# Swapping side chains on a nanobody against an acylphosphatase

The target is an acylphosphatase from Candidatus Curtissbacteria: MNARIHLKITGQVQGVFFRRSAKIEADKLGIVGWVKNSDDGSVEVMTQGEKKSMDKFIKWCNKGPPFAKIEKVDVHWEKELHDFEDFSIHD

The binder starts as this 116-residue nanobody: QVQLQESGGGLVQAGGSLRLSCVASGRISSTTIMVWFRQAPGKERKFVAAIWDEETRYAESVKGRFTISRDNAKNTVHLQMNSLKPEDTAVYYCHSRDLLLNVHYWGKGTQVTVSS

Backbone model:
């Protein structure tokens, strides 16, 4: 069963290869969507795929790449699915 | 499996330079982040610099003074440390994380001491 989630990740999370790392993890899990840096210093992810893969991705986001400092991962589960073809890095 | 070995540490006067090396026992893949951390006595381990392919990142405290680079042919990462200050005194650790394989390794560290 597929699900869609929106994540907001707070901490020392920009400038630490977070987006590029998230792409590798998402591709490993076979999930689609996007990741971006937000103006408030957070990283936001919109991602879609199997619920098991969503759970694994959330767990990964709580650790992040090796020198990130994760303070909070806010997760919002969405009912409606979107048309994504891949997992992309937005500016 | 993969072993990391740091070298190039030592005692140097403030304003001097040192070049650290970290030799990996295996190939550094394109999905591997190589990182230098340092730990001063009684303090937390802190990020210094990282390299992934040709992209580099630096802690604000070392920006403009330190340069991370890598030599893929020798499976080696370097940290060129210029304009050294007493506050740079620490044990410097090499760290690798392969994001595809989800494995990571730490070196044993090399001591850098900067005297005033």
């Amino acid at each position: 069963m597929n699900a869609r989630i929106h994540l907001k990740i707070t901490g020392q999370v920009q400038g630490v290869f977070f987006r590029r790392s998230a792409k590798i993890e998402a591709d490993k899990l076979g999930i689609v969507g996007w990741v971006k840096n937000s103006d408030d210093g957070s990283v936001e992810v919109m991602t879609q795929g199997e619920k098991k893969s969503m759970d694994k991705f959330i767990k990964w986001c709580n650790k992040g790449p090796p020198f990130a400092k994760i303070e909070k991962v806010d997760v919002h589960w969405e009912k409606e699915l979107h048309d994504f073809e891949d997992f992309s890095i937005h500016d | 499996q993969v072993q990391l070995q740091e070298s190039g540490g030592g005692l140097v006067q403030a304003g001097g330079s040192l070049r650290l090396s970290c030799v990996a026992s295996g190939r550094i893949s394109s999905t591997t982040i190589m990182v230098w951390f340092r730990q001063a006595p009684g303090k937390e381990r802190k990020f210094v610099a990282a390299i992934w392919d040709e992209e580099t990142r630096y802690a604000e405290s070392v920006k403009g003074r330190f340069t991370i680079s890598r030599d893929n042919a020798k499976n080696t990462v370097h940290l060129q440390m210029n304009s050294l200050k007493p506050e740079d005194t620490a044990v410097y650790y090499c760290h690798s994380r392969d994001l595809l394989l989800n494995v990571h390794y730490w070196g044993k560290g090399t001591q850098v001491t900067v005297s005033s």

The site combines the target's loop residues G15, F17, P66 and F67 with its helical R20, S21, I24 and K28. The nanobody meets it with all three CDR loops, plus framework residues F37 and F47. Numbering runs sequentially along each chain, without an antibody scheme.

The structures and binding effects here may be plausible, but all are computed, not measured. Each mutant is built on the reference, the best design so far, and compared with it. Swapped residues always belong to the binder, and the residues they touch to the target.

## I33F, D53G and L99F

I33 in CDR1 rests on F17 and P66, D53 in CDR2 forms a salt bridge with R20, and L99 in CDR3 touches S21, I24 and K28. The way I see it, these swaps are a large predicted loss for binding. No reliable pose emerges. Added bulk or the missing acid could be responsible.

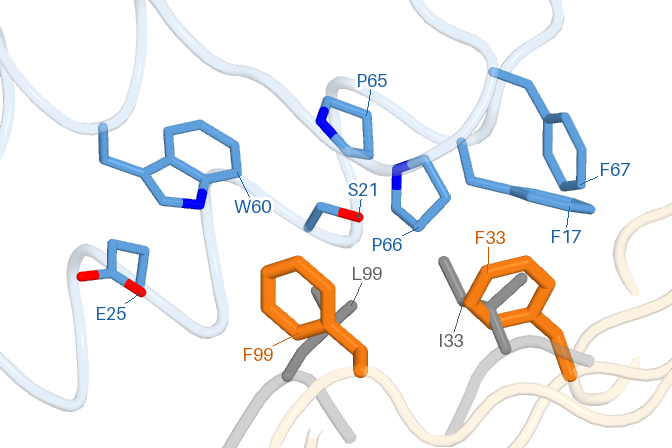
L99F and I33F near the target's F17, S21 and P66, with old side chains gray, new ones orange and target residues blue. In every panel, a dashed line is a polar contact in that particular model; some don't hold up in repeat predictions, and the text doesn't count them.

## D53K, R57V and L99F

D53 and L99 change again, along with CDR2's R57, which lies against G15, F17 and F67. The predicted verdict: strongly destabilizing for binding. The placement is uncertain, though a lysine facing R20 could turn attraction into repulsion.

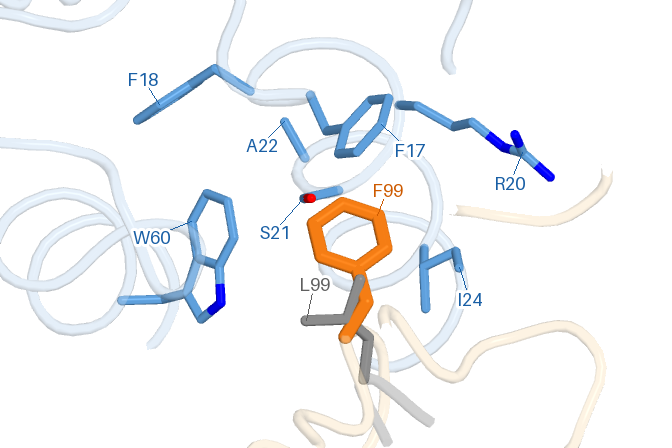
L99F, laid onto the earlier design's pose, near the target's R20, S21 and I24.

## W52V and D53W

W52 in CDR2 spans F17, R20, S21 and I24, next to D53's salt bridge. This mutant is predicted to bind far less strongly than the reference. It has no convincing pose; perhaps shrinking one side chain while enlarging its neighbor spoils the loop's fit.

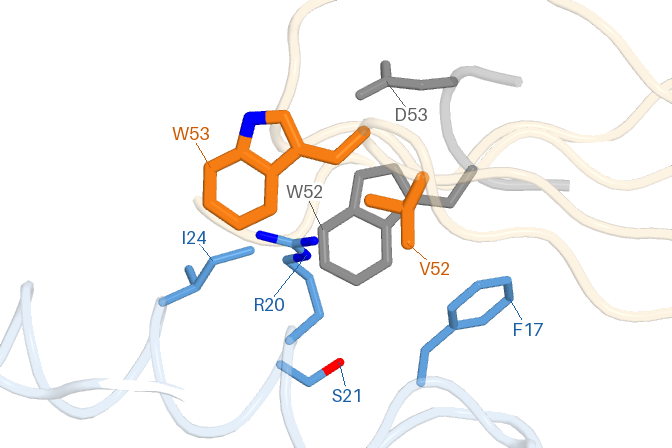
W52V and D53W with the target's F17, R20, S21 and I24.

## W52E and L100N

W52 covers the middle of the site, while CDR3's L100 leans on K28 and hydrogen-bonds to it through the backbone. With these swaps, predicted affinity falls steeply. No clear pose results, possibly because polar groups replace two greasy contact surfaces.

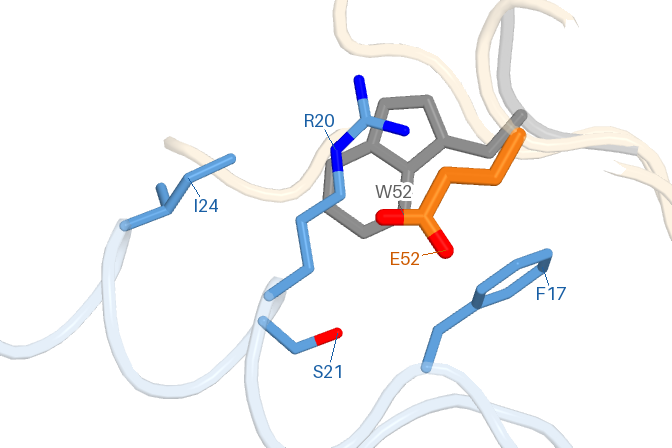
W52E, laid onto the earlier design's pose, beside the target's F17, R20 and I24.

## R57L and R97L

R57 touches G15, F17 and F67, and CDR3's R97 sits against P66. The double-leucine mutant is predicted to bind better and becomes the reference.

L57 keeps F17 and F67, and L97 keeps P66. Elsewhere, A50 reaches F17 and W52 gains a backbone hydrogen bond to R20, while the I33–P66 and F37–F67 contacts and L100's hydrogen bond disappear. Leucine probably covers these nonpolar rings without the cost of burying a charge, though neither swap is tested alone.

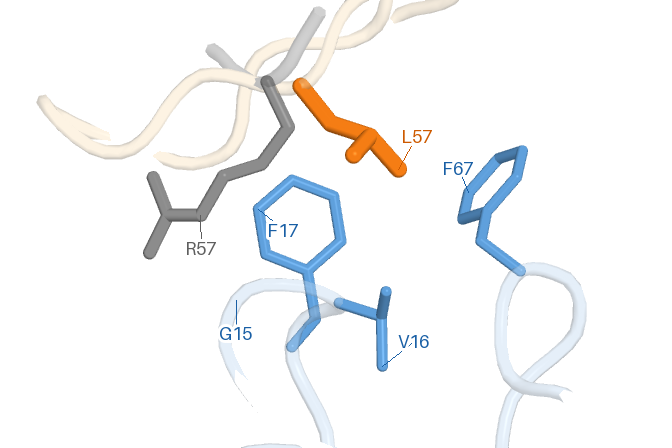
R57L among the target's G15, V16, F17 and F67.

## S30Y, A50F and L99Y

S30 in CDR1 grazes R20, A50 in CDR2 nestles against F17 and F67, and L99 touches S21 and I24. With three aromatics in place, predicted binding is much weaker than for the reference. There is no dependable pose, and crowding is a plausible cause.

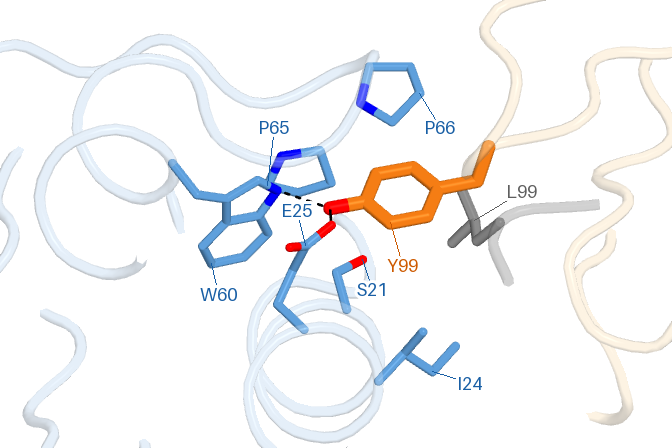
L99Y near the target's S21, I24 and P66.

## L57R and L99F

L57 covers F17 and F67, and L99 meets the helix at S21 and I24. I read this pair as a large predicted loss for binding. The pose is unresolved. Since the starting design docks with R57, suspicion falls on L99F, present in three mutants that fail to settle.

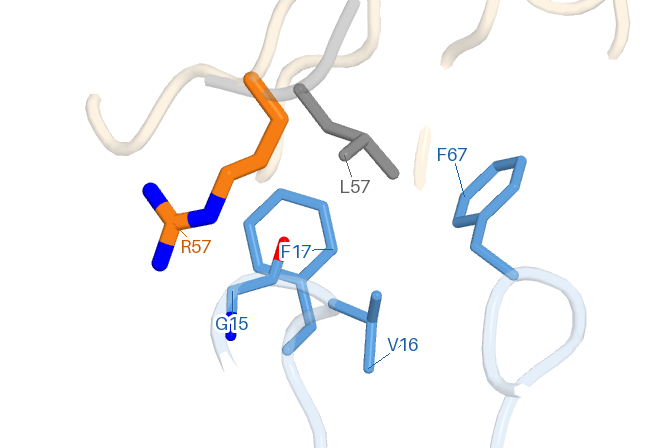
L57R with the target's G15, F17 and F67.

## A50S and L100F

A50 touches both F17 and F67, while L100 rests on K28. The computed verdict is heavily destabilizing for binding. S50 keeps only F67, whereas F100 adds I24 and restores the backbone hydrogen bond to K28. A hydroxyl against the aromatic patch therefore looks the likelier problem.

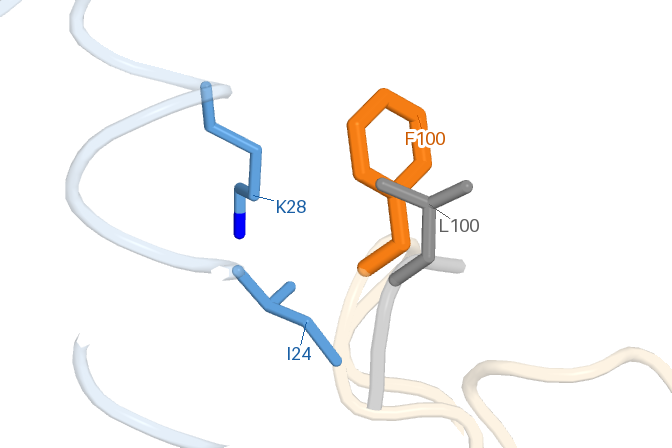
L100F beside the target's I24 and K28.

## T31D, T56I and L57R

CDR1's T31 sits on I24, CDR2's T56 only brushes F17, and L57 covers F17 and F67. The mutant is expected to bind less strongly than the reference. D31 hardly reaches I24, and I56 makes no lasting contact. R57 recovers G15 and L100 its hydrogen bond, but charges beside nonpolar surface may cost more than that returns.

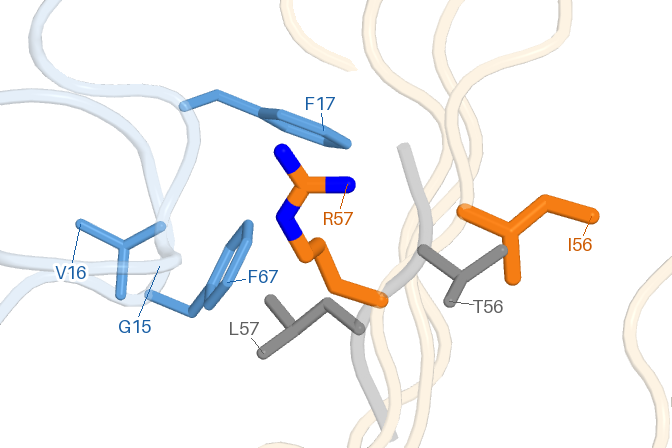
L57R and T56I near the target's G15, F17 and F67.

## I33V and L57D

In this reference, I33 and L57 both lie against F17 and F67. Swapping them sends predicted affinity sharply down. No trustworthy pose is found. Valine offers less surface, and aspartate is probably costly to bury against phenyl rings.

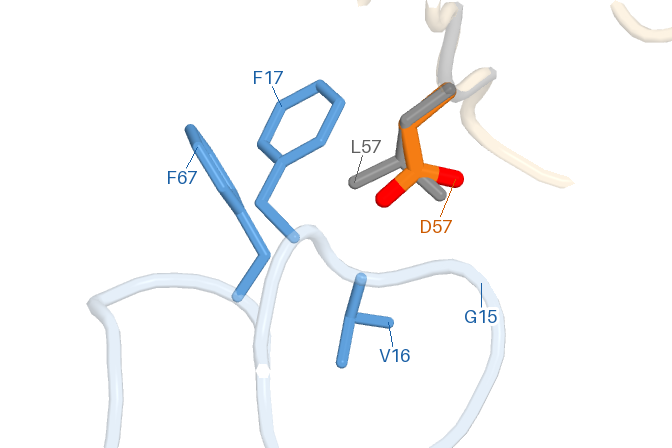
L57D, laid onto the earlier design's pose, by the target's F17 and F67.

## D53S, L99D and L100V

D53 pairs with R20, L99 touches S21 and I24, and L100 leans on K28. This mutant is modelled to bind much worse. Its placement is unclear, but removing a salt bridge and putting an acid beside I24 could both hurt.

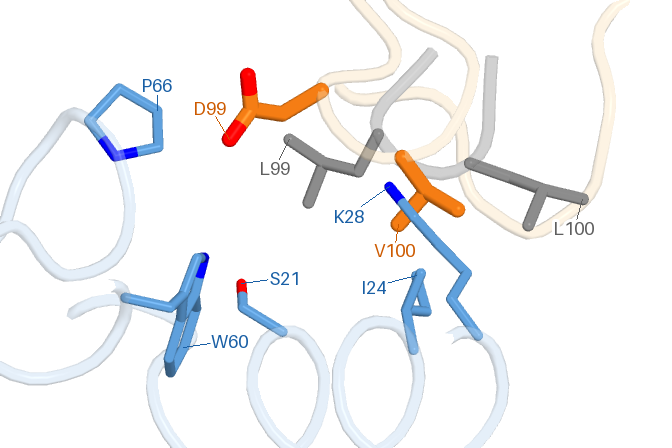
L99D and L100V, laid onto the earlier design's pose, near the target's S21, I24 and K28.

## S30R, I33T and I51F

S30 skims R20, I33 contacts F17 and F67, and CDR2's I51 has no consistent partner. With these swaps in place, predicted binding is far weaker. Lacking a firm pose, I can only suggest that arginine repels R20 or that threonine is too polar for the rings.

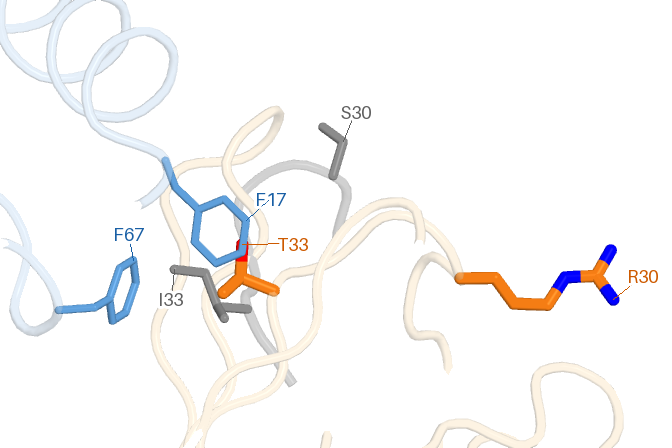
I33T and S30R with the target's F17 and F67.

## I33L, W52L and L100F

I33 touches F17 and F67, W52 stretches across F17, R20, S21 and I24, and L100 rests on K28. As I see it, this trio is a predicted gain for binding, and it becomes the reference.

L33 now meets F17 and P66. L52 keeps F17 and R20, without the backbone hydrogen bond, while F100 covers I24 and K28 and hydrogen-bonds to K28 through the backbone. The phenyl ring may take over the I24 coverage that tryptophan gives up. L100F also appears in a losing mutant, so the credit belongs to the combination.

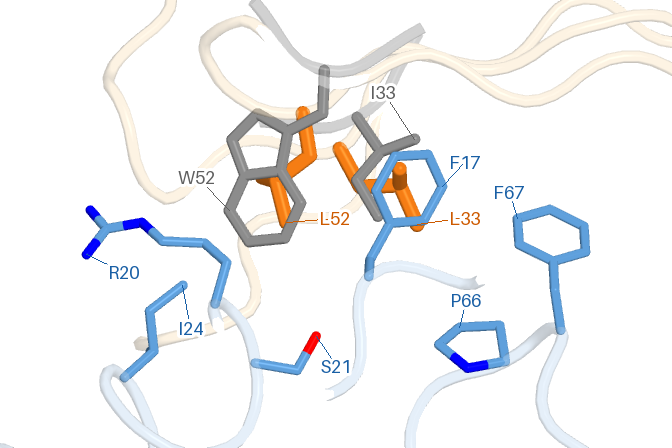
W52L and I33L among the target's F17, R20, I24 and P66.

## D53N and L57N

D53 now only grazes R20, while L57 still covers F17 and F67. The predicted verdict is strongly destabilizing for binding. N53 remains marginal, and N57 loses F67. An amide likely makes a poor substitute for leucine on this aromatic surface.

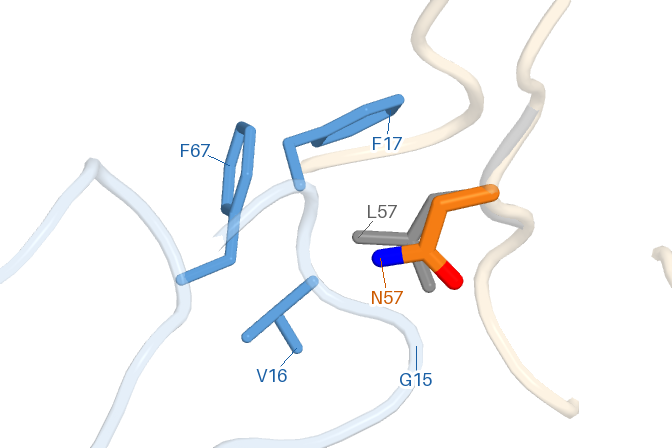
L57N near the target's F17 and F67.

## S30W, T31I and F100I

S30 now hydrogen-bonds to R20, T31 touches I24, and F100 spans I24 and K28. The mutant is computed to bind far less strongly than the reference. W30 finds no steady partner, I31 stays on I24, and I100 keeps I24 and the backbone bond but stops packing against K28. Losing the serine's bond and the ring's reach may both matter.

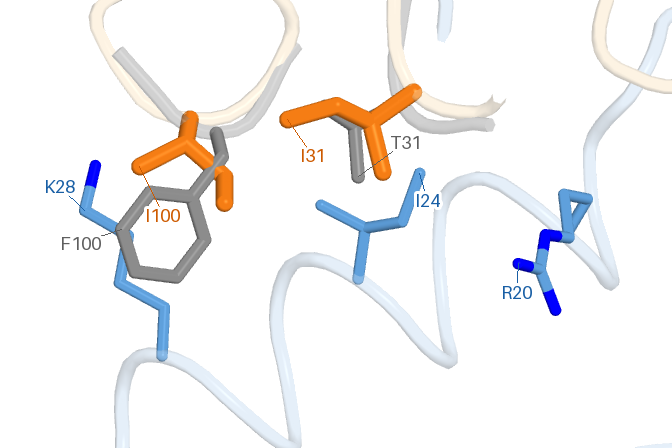
F100I and T31I with the target's R20, I24 and K28.

## L33W and L99S

L33 fits against F17 and P66, and L99 against I24. These swaps make predicted affinity drop steeply. No credible pose remains. Tryptophan may be too large for its slot, and serine too small and polar to cover I24.

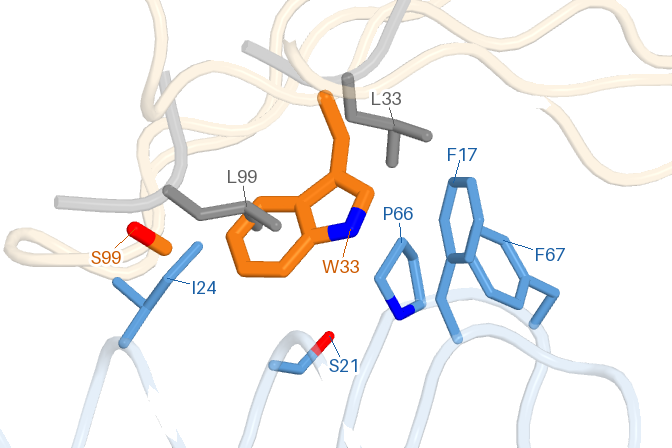
L33W and L99S near the target's F17, I24 and P66.

## T31S and L99I

T31 and L99 both touch I24. This conservative-looking mutant is predicted to bind much worse. Both new residues still reach I24, and L97 picks up P66, so the contacts do not explain the drop.

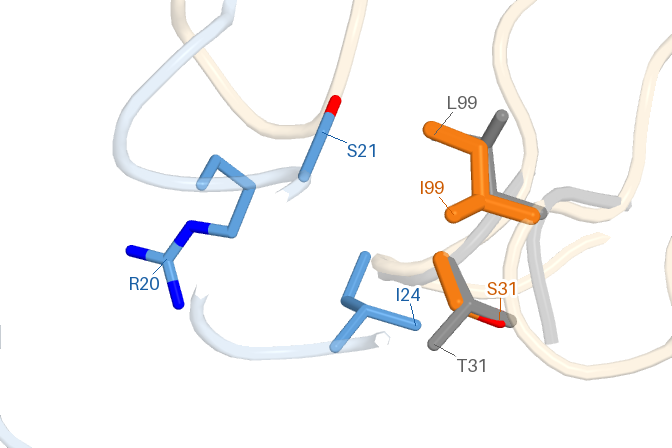
L99I and T31S by the target's R20, S21 and I24.

## L52S, T56M and F100W

L52 lies on F17 and R20, T56 skims F17, and F100 covers I24 and K28. With these swaps in place, expected binding is far weaker than for the reference.

S52 loses R20, M56 stays peripheral, and L33 slips off P66. W100 extends to D27, S30 makes a backbone hydrogen bond to R20, and the binder's E55 forms a salt bridge with R19. These additions apparently cannot offset thinner packing at the center.

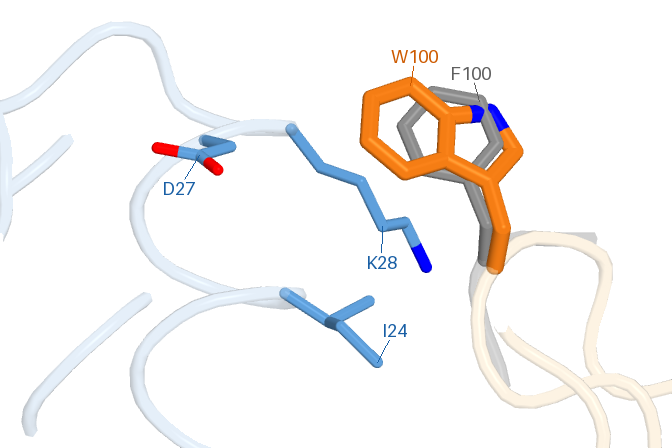
F100W against the target's I24, D27 and K28.

## T31I and F100M

T31 and F100 share I24, and F100 also holds K28. To my eye, this pair is a predicted loss for binding. I31 keeps I24, while M100 retains its K28 contacts but lets go of I24. Phenylalanine may be better shaped to bridge the two, though T31I could also contribute.

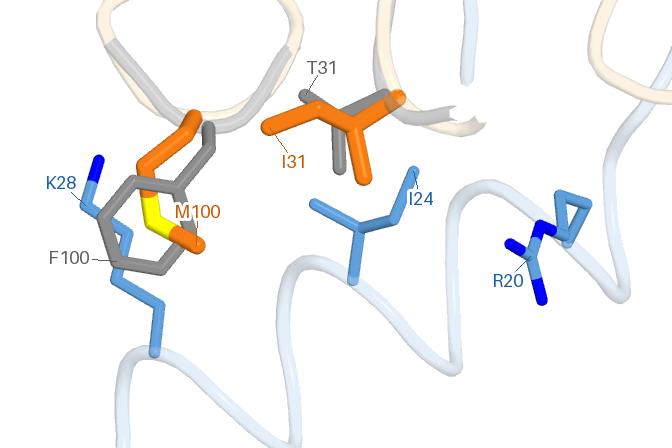
F100M and T31I near the target's R20, I24 and K28.

## What this target wants

The best design carries I33L, W52L, R57L, R97L and L100F: QVQLQESGGGLVQAGGSLRLSCVASGRISSTTLMVWFRQAPGKERKFVAAILDEETLYAESVKGRFTISRDNAKNTVHLQMNSLKPEDTAVYYCHSLDLFLNVHYWGKGTQVTVSS

It is predicted to bind far better than the start, with moderate confidence in the modelled interface.

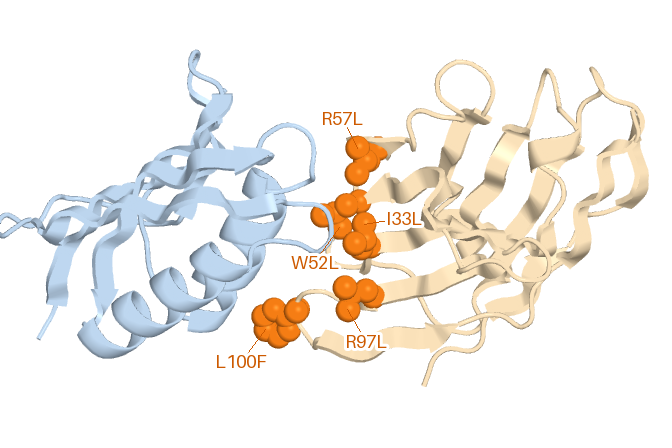
The whole final complex, target pale blue and binder pale orange, with side chains that differ from the start as orange spheres.

The predictions favor a mostly nonpolar face over the target's F17, P66 and F67: leucines at binder positions 33, 52 and 57 and a small A50, supported by V35, F47 and E55. Along the helix, they favor S30 hydrogen-bonding to R20, T31 and L99 on I24, and F100 bridging I24 and K28. L97 comes with a predicted gain but has no steady contact in the final model.

They disfavor polar or charged swaps at 50, 52 and 57, aromatics at 33, 50 and 99, and replacing F100. Every mutant that alters D53 or L99 fares much worse, so both are best kept. Because the swaps always come in groups, these preferences remain inferences about individual positions.